The target was a DUF1493 family protein from Flavobacterium.

Target sequence: MPLSLGLRDEENERINNQLKKLISLVFVPDGWSDTTADEDLSQIGLSLGKLKGITPDELNNHLKDTGLDWANIELFADFMAELSQKQEFENLKPKAVSLYSFIQMGSKMFSFDITSKIARLKQ

Starting nanobody, numbered sequentially along its chain: EVQLLESGGGEVQPGGSLRLSCAASGFTLSSYLMSWYRQAPGKQREWVSYIIYAGIIGYAESVKGRFTISRDNAKNTLYLQMSSLRAEDTAVYYCAKRPPFVAGGVSESAFDVWGQGTLVTVKP

Structure prediction before any mutation:
Amino acid sequence: MPLSLGLRDEENERINNQLKKLISLVFVPDGWSDTTADEDLSQIGLSLGKLKGITPDELNNHLKDTGLDWANIELFADFMAELSQKQEFENLKPKAVSLYSFIQMGSKMFSFDITSKIARLKQ
Amino acid sequence: EVQLLESGGGEVQPGGSLRLSCAASGFTLSSYLMSWYRQAPGKQREWVSYIIYAGIIGYAESVKGRFTISRDNAKNTLYLQMSSLRAEDTAVYYCAKRPPFVAGGVSESAFDVWGQGTLVTVKP
């Protein structure tokens, strides 16, 4: 994967650790709290409320401007895709699809894994 | 036919190490969320660790720093490396498969295939 412009490797490692923490909240049955998720999301200038209201293009640009590399953008897309399985977050599903597509176009790399994720999410 | 087969359990002294294996057949392990669970005698089954399709790993607090989950995609096998074992780690250990993008997180009901389990006994 090509490196995202505008961030050093150390900053992307820190963001990666924050995203791993954020994603884990979705998977642990008793670990999810809107407050905890908002605390973690605030590290990249977001919140659950912002995610519900943001357009796909605004989100893509925000993550790019924040300096996430492509691996971290995919992690964020994975987070949104898993979160969208909760009823109150269903409107995130097309935004996750858009973000996966953004990765493929921006990285200029075809990915069977990302294509499979898009297909499974649309089922 | 989709199957999971655990192995590597046994008796060990406190502070010892074991590596559990979970051989998957009938599906591509790397496309799914894979998890280890354990059930101690008389207790509810509890989540231990997961690895998802993106390679992201989570651990229950009680095993963090002592257990390492991994996978070998070429062998279609999931591993749990356990170290610094304690009496409280005595349990039957299970691996389980969950599809991506379904509700339920790591709750037991989210997993559609389970192995038969392998017993780990840590002597008092």
């Amino acid at each position: 994967m090509p490196l995202s412009l505008g961030l050093r490797d150390e900053e992307n490692e820190r963001i990666n650790n924050q995203l791993k923490k954020l994603i884990s909240l979705v998977f642990v049955p008793d670990g999810w709290s809107d407050t905890t998720a908002d605390e973690d999301l605030s590290q990249i200038g977001l919140s659950l409320g912002k995610l519900k209201g943001i357009t796909p293009d605004e989100l893509n640009n925000h993550l790019k401007d924040t300096g996430l590399d492509w691996a971290n953008i995919e992690l964020f897309a994975d987070f949104m895709a898993e979160l969208s399985q909760k009823q109150e977050f269903e409107n995130l599903k097309p935004k996750a699809v858009s973000l996966y597509s953004f990765i493929q176009m921006g990285s200029k790399m075809f990915s069977f894994d990302i294509t499979s994720k898009i297909a499974r999410l649309k089922q | 036919e989709v199957q999971l087969l655990e192995s590597g359990g046994g008796e060990v002294q406190p502070g010892g190490s074991l590596r559990l294996s979970c051989a998957a057949s009938g599906f591509t392990l790397s496309s799914y969320l894979m998890s280890w669970y354990r059930q101690a005698p008389g207790k509810q089954r509890e989540w231990v660790s997961y690895i998802i399709y993106a390679g992201i790993i989570g651990y229950a607090e009680s095993v963090k720093g002592r257990f390492t989950i991994s996978r070998d995609n070429a062998k279609n096998t999931l591993y749990l490396q356990m170290s610094s074992l304690r009496a409280e780690d005595t349990a039957v250990y299970y691996c389980a498969k969950r599809p991506p993008f379904v509700a339920g997180g790591v709750s037991e009901s989210a997993f559609d295939v389970w192995g038969q389990g392998t017993l780990v006994t840590v002597k008092p």

All structures and binding outcomes here were computed rather than measured.

## Step 1: positions 54 and 100

The replacements A to G at position 54 and P to A at position 100, placed in the starting binder, shifted predicted binding unfavorably. In CDR2, A54 had grazed target L75 and D78; in CDR3, P100 had rested against target R120. No reliable complex emerged, perhaps because both loops became more flexible. The start remained the working design.

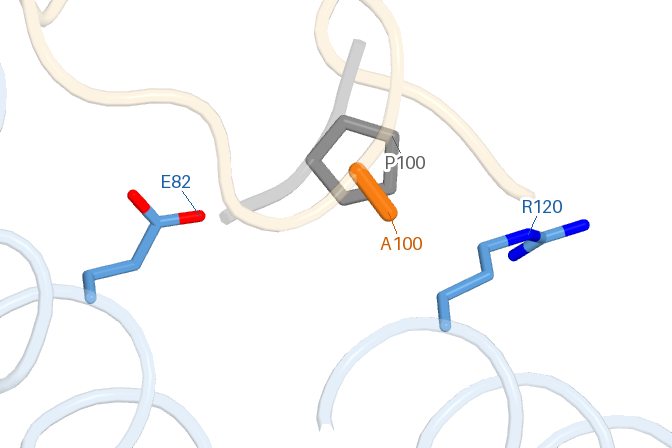
P to A at position 100 (old side chain gray, new orange), with target E82 and R120 in blue. In every panel, a dashed line is a polar contact in that particular model; the text counts only contacts that most of the models share.

## Step 2: positions 54, 102, 106 and 111

The predicted outcome of A to R at position 54, V to S at positions 102 and 106, and F to Y at position 111 was a large improvement. R54 formed a salt bridge with target E74, despite the like charge of target K117 nearby. In CDR3, S106 still lay against target F27 but lost valine's backbone hydrogen bond to it and contact with target P29. Position 102 remained marginal, and 111 had no steady partner.

Elsewhere, binder Y50 gained a hydrogen bond to target S24 and contact with V28, framework W47 reached target P29, and binder Y53 lost its bond to target E82 and packing against K117. The salt bridge plausibly helped, though no replacement was isolated. All four entered the working design.

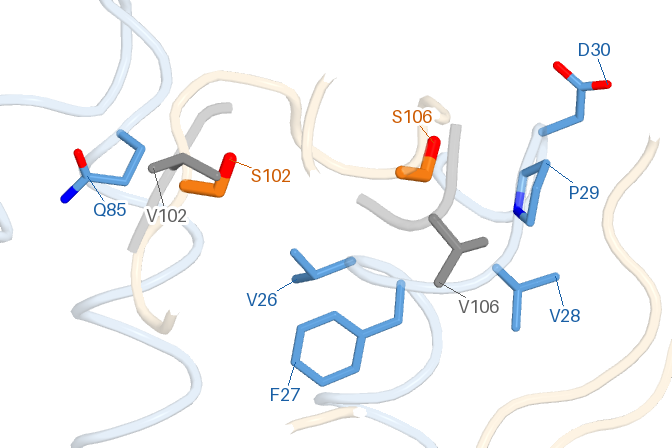
V to S at positions 106 and 102, with target F27, P29 and Q85.

## Step 3: positions 54 and 109

With R to K at position 54 and S to P at position 109, the binder was predicted to bind far more loosely and could not be reliably placed. Lysine kept the charge but may have reached target E74 less well. Alternatively, proline may have distorted CDR3, although S109 had made no steady contact.

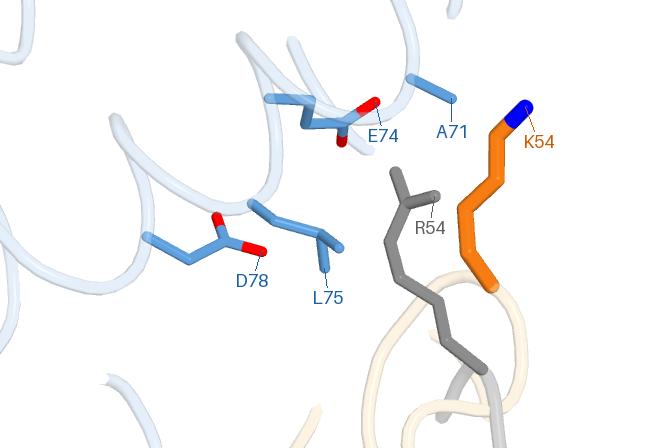
R to K at position 54, with target A71 and E74.

## Step 4: positions 54 and 106

Reverting R to A at position 54 and S to V at position 106 shifted predicted binding very unfavorably. Valine regained target P29, but alanine gave up the bridge to target E74 and merely brushed L75. Binder Y53 traded a hydrogen bond from target D78 to E82. Evidently, binder S102 and Y111 could not sustain the earlier gain by themselves.

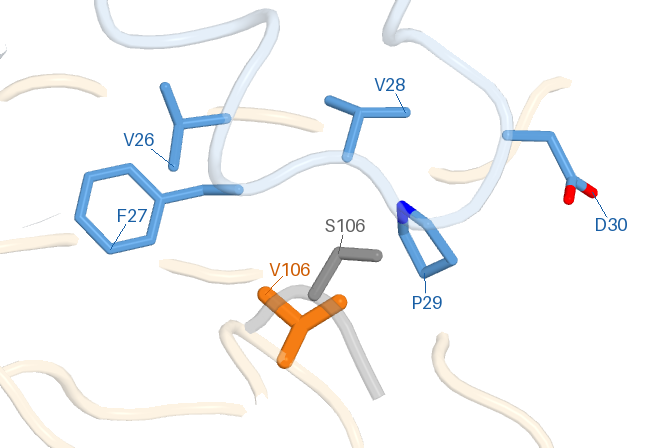
S to V at position 106, with target F27 and P29.

## Step 5: positions 31, 54, 106 and 111

The computed outcome of S to N at position 31, R to A at 54, S to V at 106 and Y to F at 111 was a large loss, with no dependable complex. Binder S31 and Y111 had lacked steady partners, so suspicion again fell on positions 54 and 106.

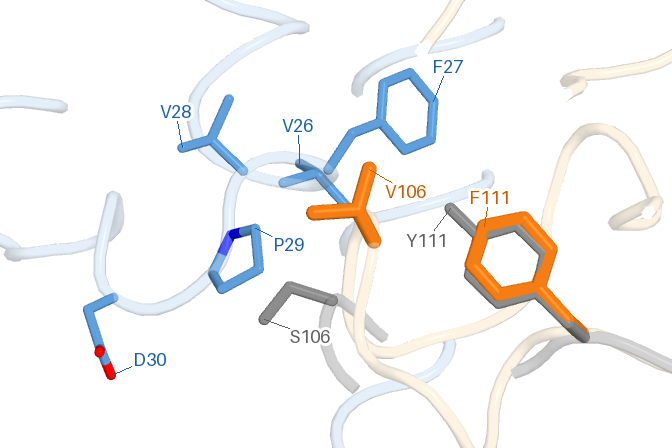
S to V at position 106 and Y to F at 111, overlaid on the earlier pose, with target F27 and P29.

## Step 6: positions 99 and 105

Given P to D at position 99 and G to F at position 105, the binder was expected to bind far more weakly. These CDR3 residues had only skimmed target R120 and V26, respectively. The new placement was uncertain, but the loop may have needed proline's rigidity or glycine's small size.

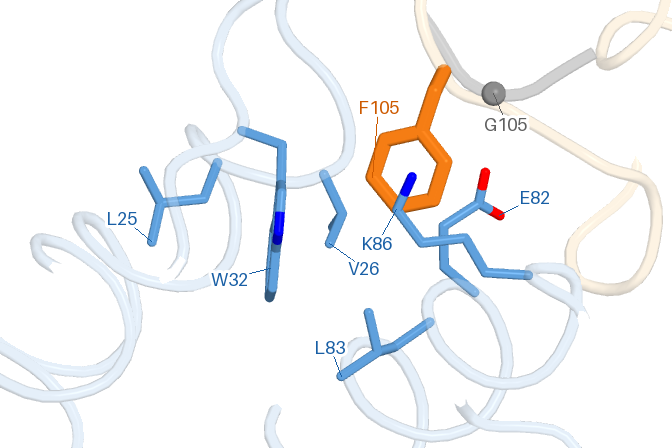
G to F at position 105, with target V26, W32 and K86.

## Step 7: positions 53, 54, 99 and 101

Introducing Y to R at position 53, R to Y at 54, P to L at 99 and F to Y at 101 sharply lowered predicted binding and left the geometry unresolved. Binder Y53 had hydrogen-bonded to target D78 and K117, and R54 had paired with target E74. Binder F101 had nestled among target A81, E82, Q85, K117, R120 and L121, where an added hydroxyl might fit poorly.

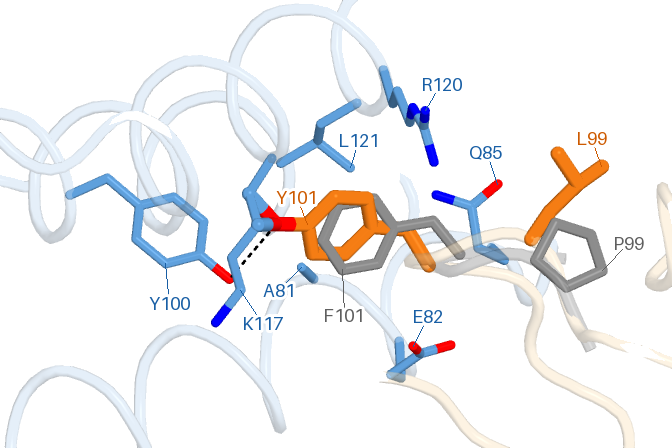
F to Y at position 101 and P to L at 99, with target A81, R120 and L121.

## Step 8: positions 53 and 105

The modelled result of Y to R at position 53 and G to Y at position 105 was a large loss, without a trustworthy structure. Arginine may have been repelled by target K117, a partner of the old tyrosine, or the new ring may have crowded target V26.

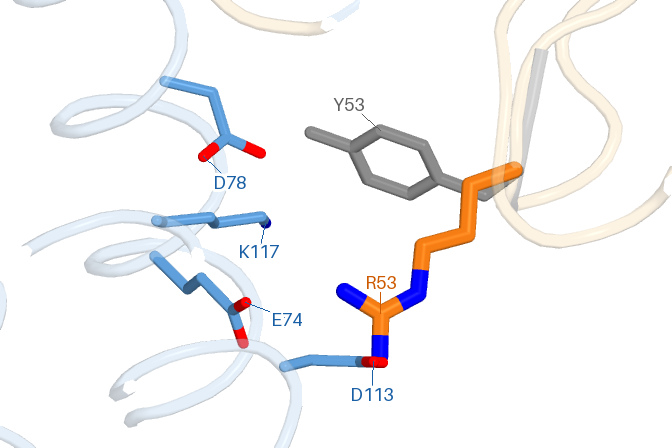
Y to R at position 53, overlaid on the earlier pose, with target D78 and K117.

## Step 9: positions 33 and 101

Once L to A at position 33 and F to L at position 101 were made, predicted binding was far looser, with no clear placement. L33 in CDR1 had leaned on target F27, while binder F101 had sat between target helices. Both smaller side chains probably buried less nonpolar surface.

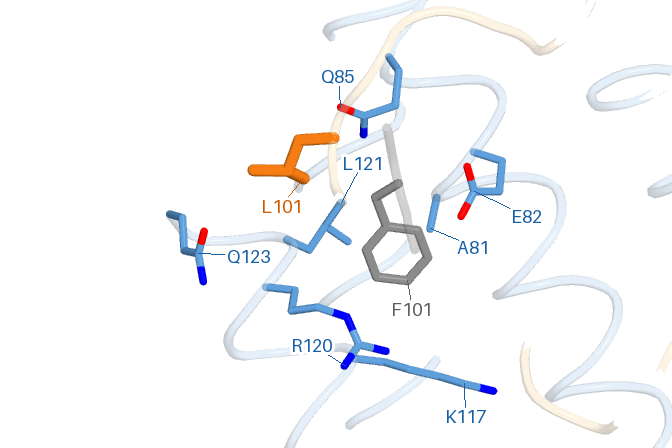
F to L at position 101, with target A81, K117 and L121.

## Step 10: positions 100 and 101

Placing P to D at position 100 and F to D at position 101 in the working design shifted predicted binding very unfavorably. No reliable complex resulted. Although target K117 and R120 were positively charged, the old rings had probably used their hydrocarbon stems, a surface poorly suited to aspartate.

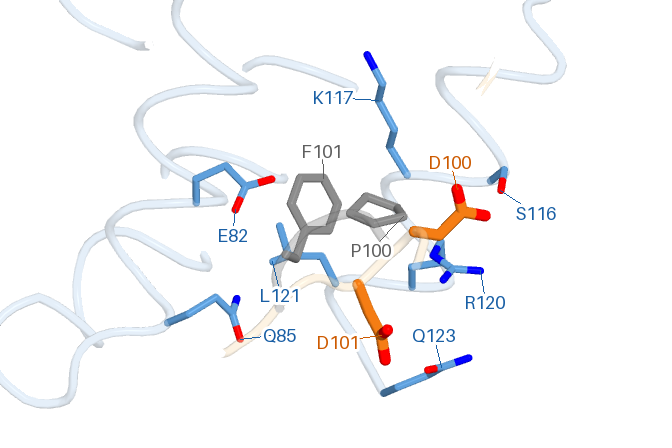
P to D at position 100 and F to D at 101, overlaid on the earlier pose, with target K117 and R120.

## Step 11: positions 33, 54, 101 and 110

The predicted outcome of L to A at position 33, R to G at 54, F to L at 101 and A to G at 110 was a large loss, with the new contacts undetermined. Binder A110 had lacked a steady partner, so the likelier causes were the truncations repeated from step 9 and removal of the bridge to target E74.

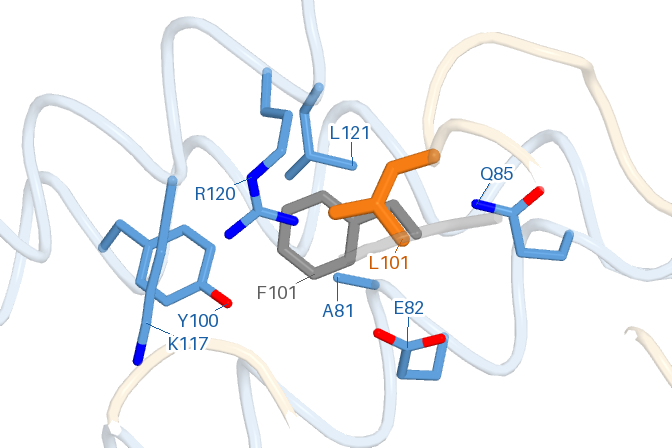
F to L at position 101, with target A81, Y100 and L121.

## Step 12: positions 33, 50, 53 and 102

With L to T at position 33, Y to L at 50 and 53, and S to R at 102, modelled binding became far weaker. T33 still met target F27, L50 still met target F27 and V28, and R102 stayed peripheral. However, the leucines could not reproduce the tyrosines' hydrogen bonds to target S24, D78 and K117, suggesting that nonpolar contact alone was insufficient.

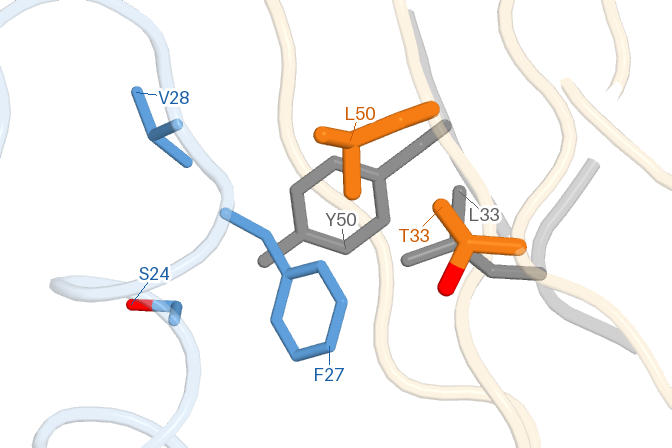
Y to L at position 50 and L to T at 33, with target S24, F27 and V28.

## Step 13: positions 50, 54, 99 and 102

Together, Y to A at position 50, R to E at 54, P to S at 99 and S to T at 102 greatly reduced predicted binding, leaving no credible arrangement. Alanine removed the ring that had met target F27 and V28, and glutamate probably repelled target E74.

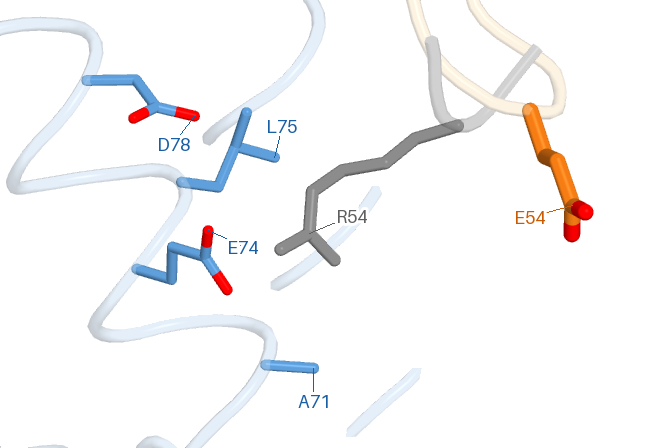
R to E at position 54, overlaid on the earlier pose, with target E74 and D78.

## Step 14: positions 31, 54, 101 and 106

The computed effect of S to N at position 31, R to D at 54, F to L at 101 and S to T at 106 was a large loss. The structure was uncertain, but reversing the charge facing target E74 and removing the ring beside target L121 were both plausible causes.

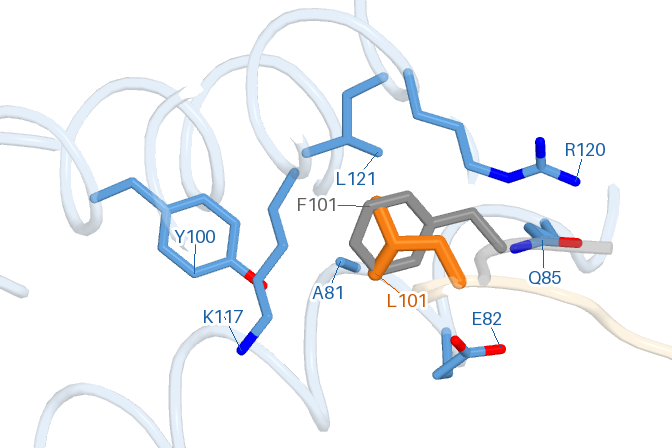
F to L at position 101, with target E82, R120 and L121.

## Step 15: positions 28 and 32

Once T to I at position 28 and Y to D at position 32 were made, the binder was predicted to bind more tightly. Neither CDR1 position contacted the target steadily, before or after, so the effect was presumably indirect. Binder Y53 lost its hydrogen bond to target D78 but settled against target I23, F27 and D78. Both replacements joined the working design.

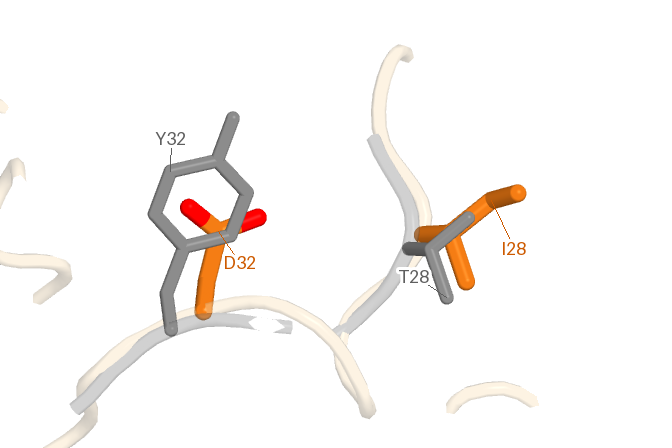
Y to D at position 32 and T to I at 28, with no target residue near enough to draw.

## Step 16: positions 50 and 53

In the new working design, Y to Q at position 50 and Y to H at position 53 shifted predicted binding very unfavorably, and no dependable complex emerged. Both tyrosines had pressed against target F27 while hydrogen-bonding to target S24 and E82, respectively. The smaller polar side chains probably could not fill both roles.

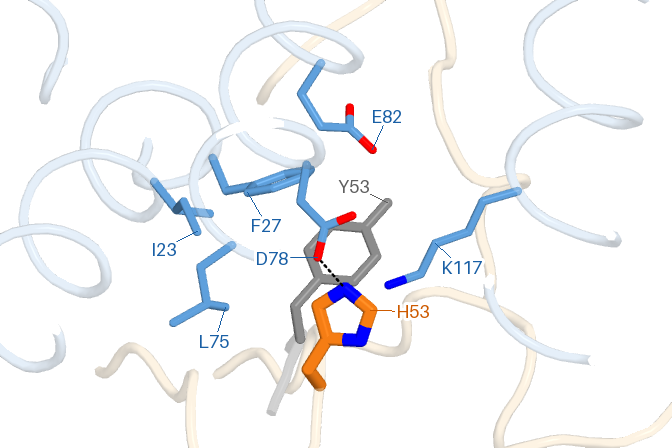
Y to H at position 53, with target I23, F27 and E82.

## Step 17: positions 52 and 56

The predicted outcome of I to E at position 52 and I to T at position 56 was essentially no change. E52 kept contact with target F27 despite the like charge of target D78, and T56 still met target K20 and L75. Binder Y50 lost its bond to target S24 and Y53 lost some packing, perhaps offset by a new hydrogen bond from binder S106 to the target V28 backbone. Neither replacement was kept.

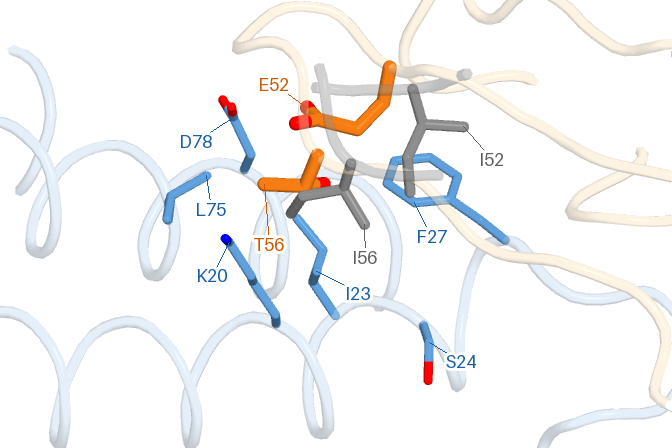
I to T at position 56 and I to E at 52, with target K20, F27 and D78.

## Step 18: positions 50 and 56

With Y to S at position 50 and I to D at position 56, the binder was expected to bind far more loosely. S50 made no steady contact, and D56 left target L75 and only grazed K20, forming no salt bridge. Binder I52 and Y53 also lost target F27, suggesting a wider shift of CDR2.

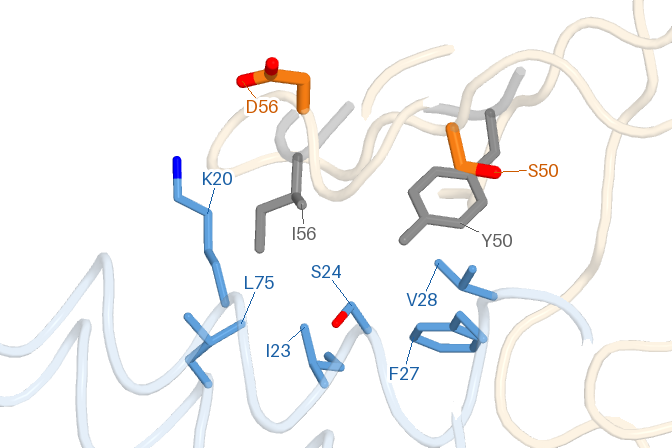
I to D at position 56 and Y to S at 50, with target K20, S24 and F27.

## The resulting design

The best design came from step 15, included the replacements from step 2, and was predicted to bind far better than the start.

Final sequence: EVQLLESGGGEVQPGGSLRLSCAASGFILSSDLMSWYRQAPGKQREWVSYIIYRGIIGYAESVKGRFTISRDNAKNTLYLQMSSLRAEDTAVYYCAKRPPFSAGGSSESAYDVWGQGTLVTVKP

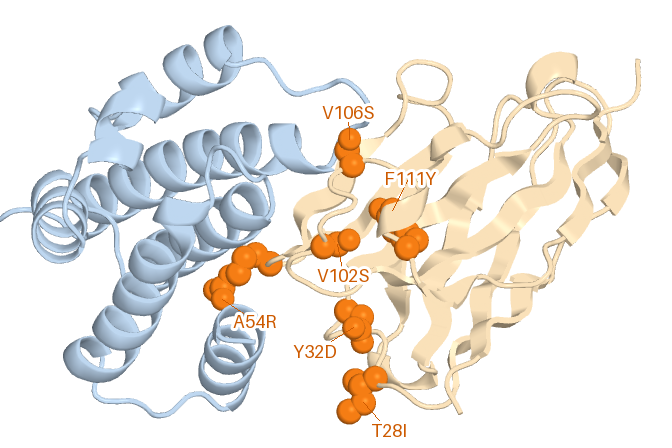
The final complex, with the target pale blue, the binder pale orange and altered side chains as orange spheres.

Because replacements always came in groups, individual roles remained inferences. The predictions favored surrounding target F27 with binder L33, Y50, I52, Y53, R98 and S106, with the tyrosines supplying both rings and hydrogen bonds. They also favored phenylalanine at binder position 101, between the target helices, and arginines at 54 and 98 to pair with target E74 and E82.

Binder positions 52 and 56 tolerated polar side chains that preserved packing. The predictions disfavored combinations that shrank Y50, Y53 or F101, removed R54, put acids at 100 and 101, or added bulk at G105.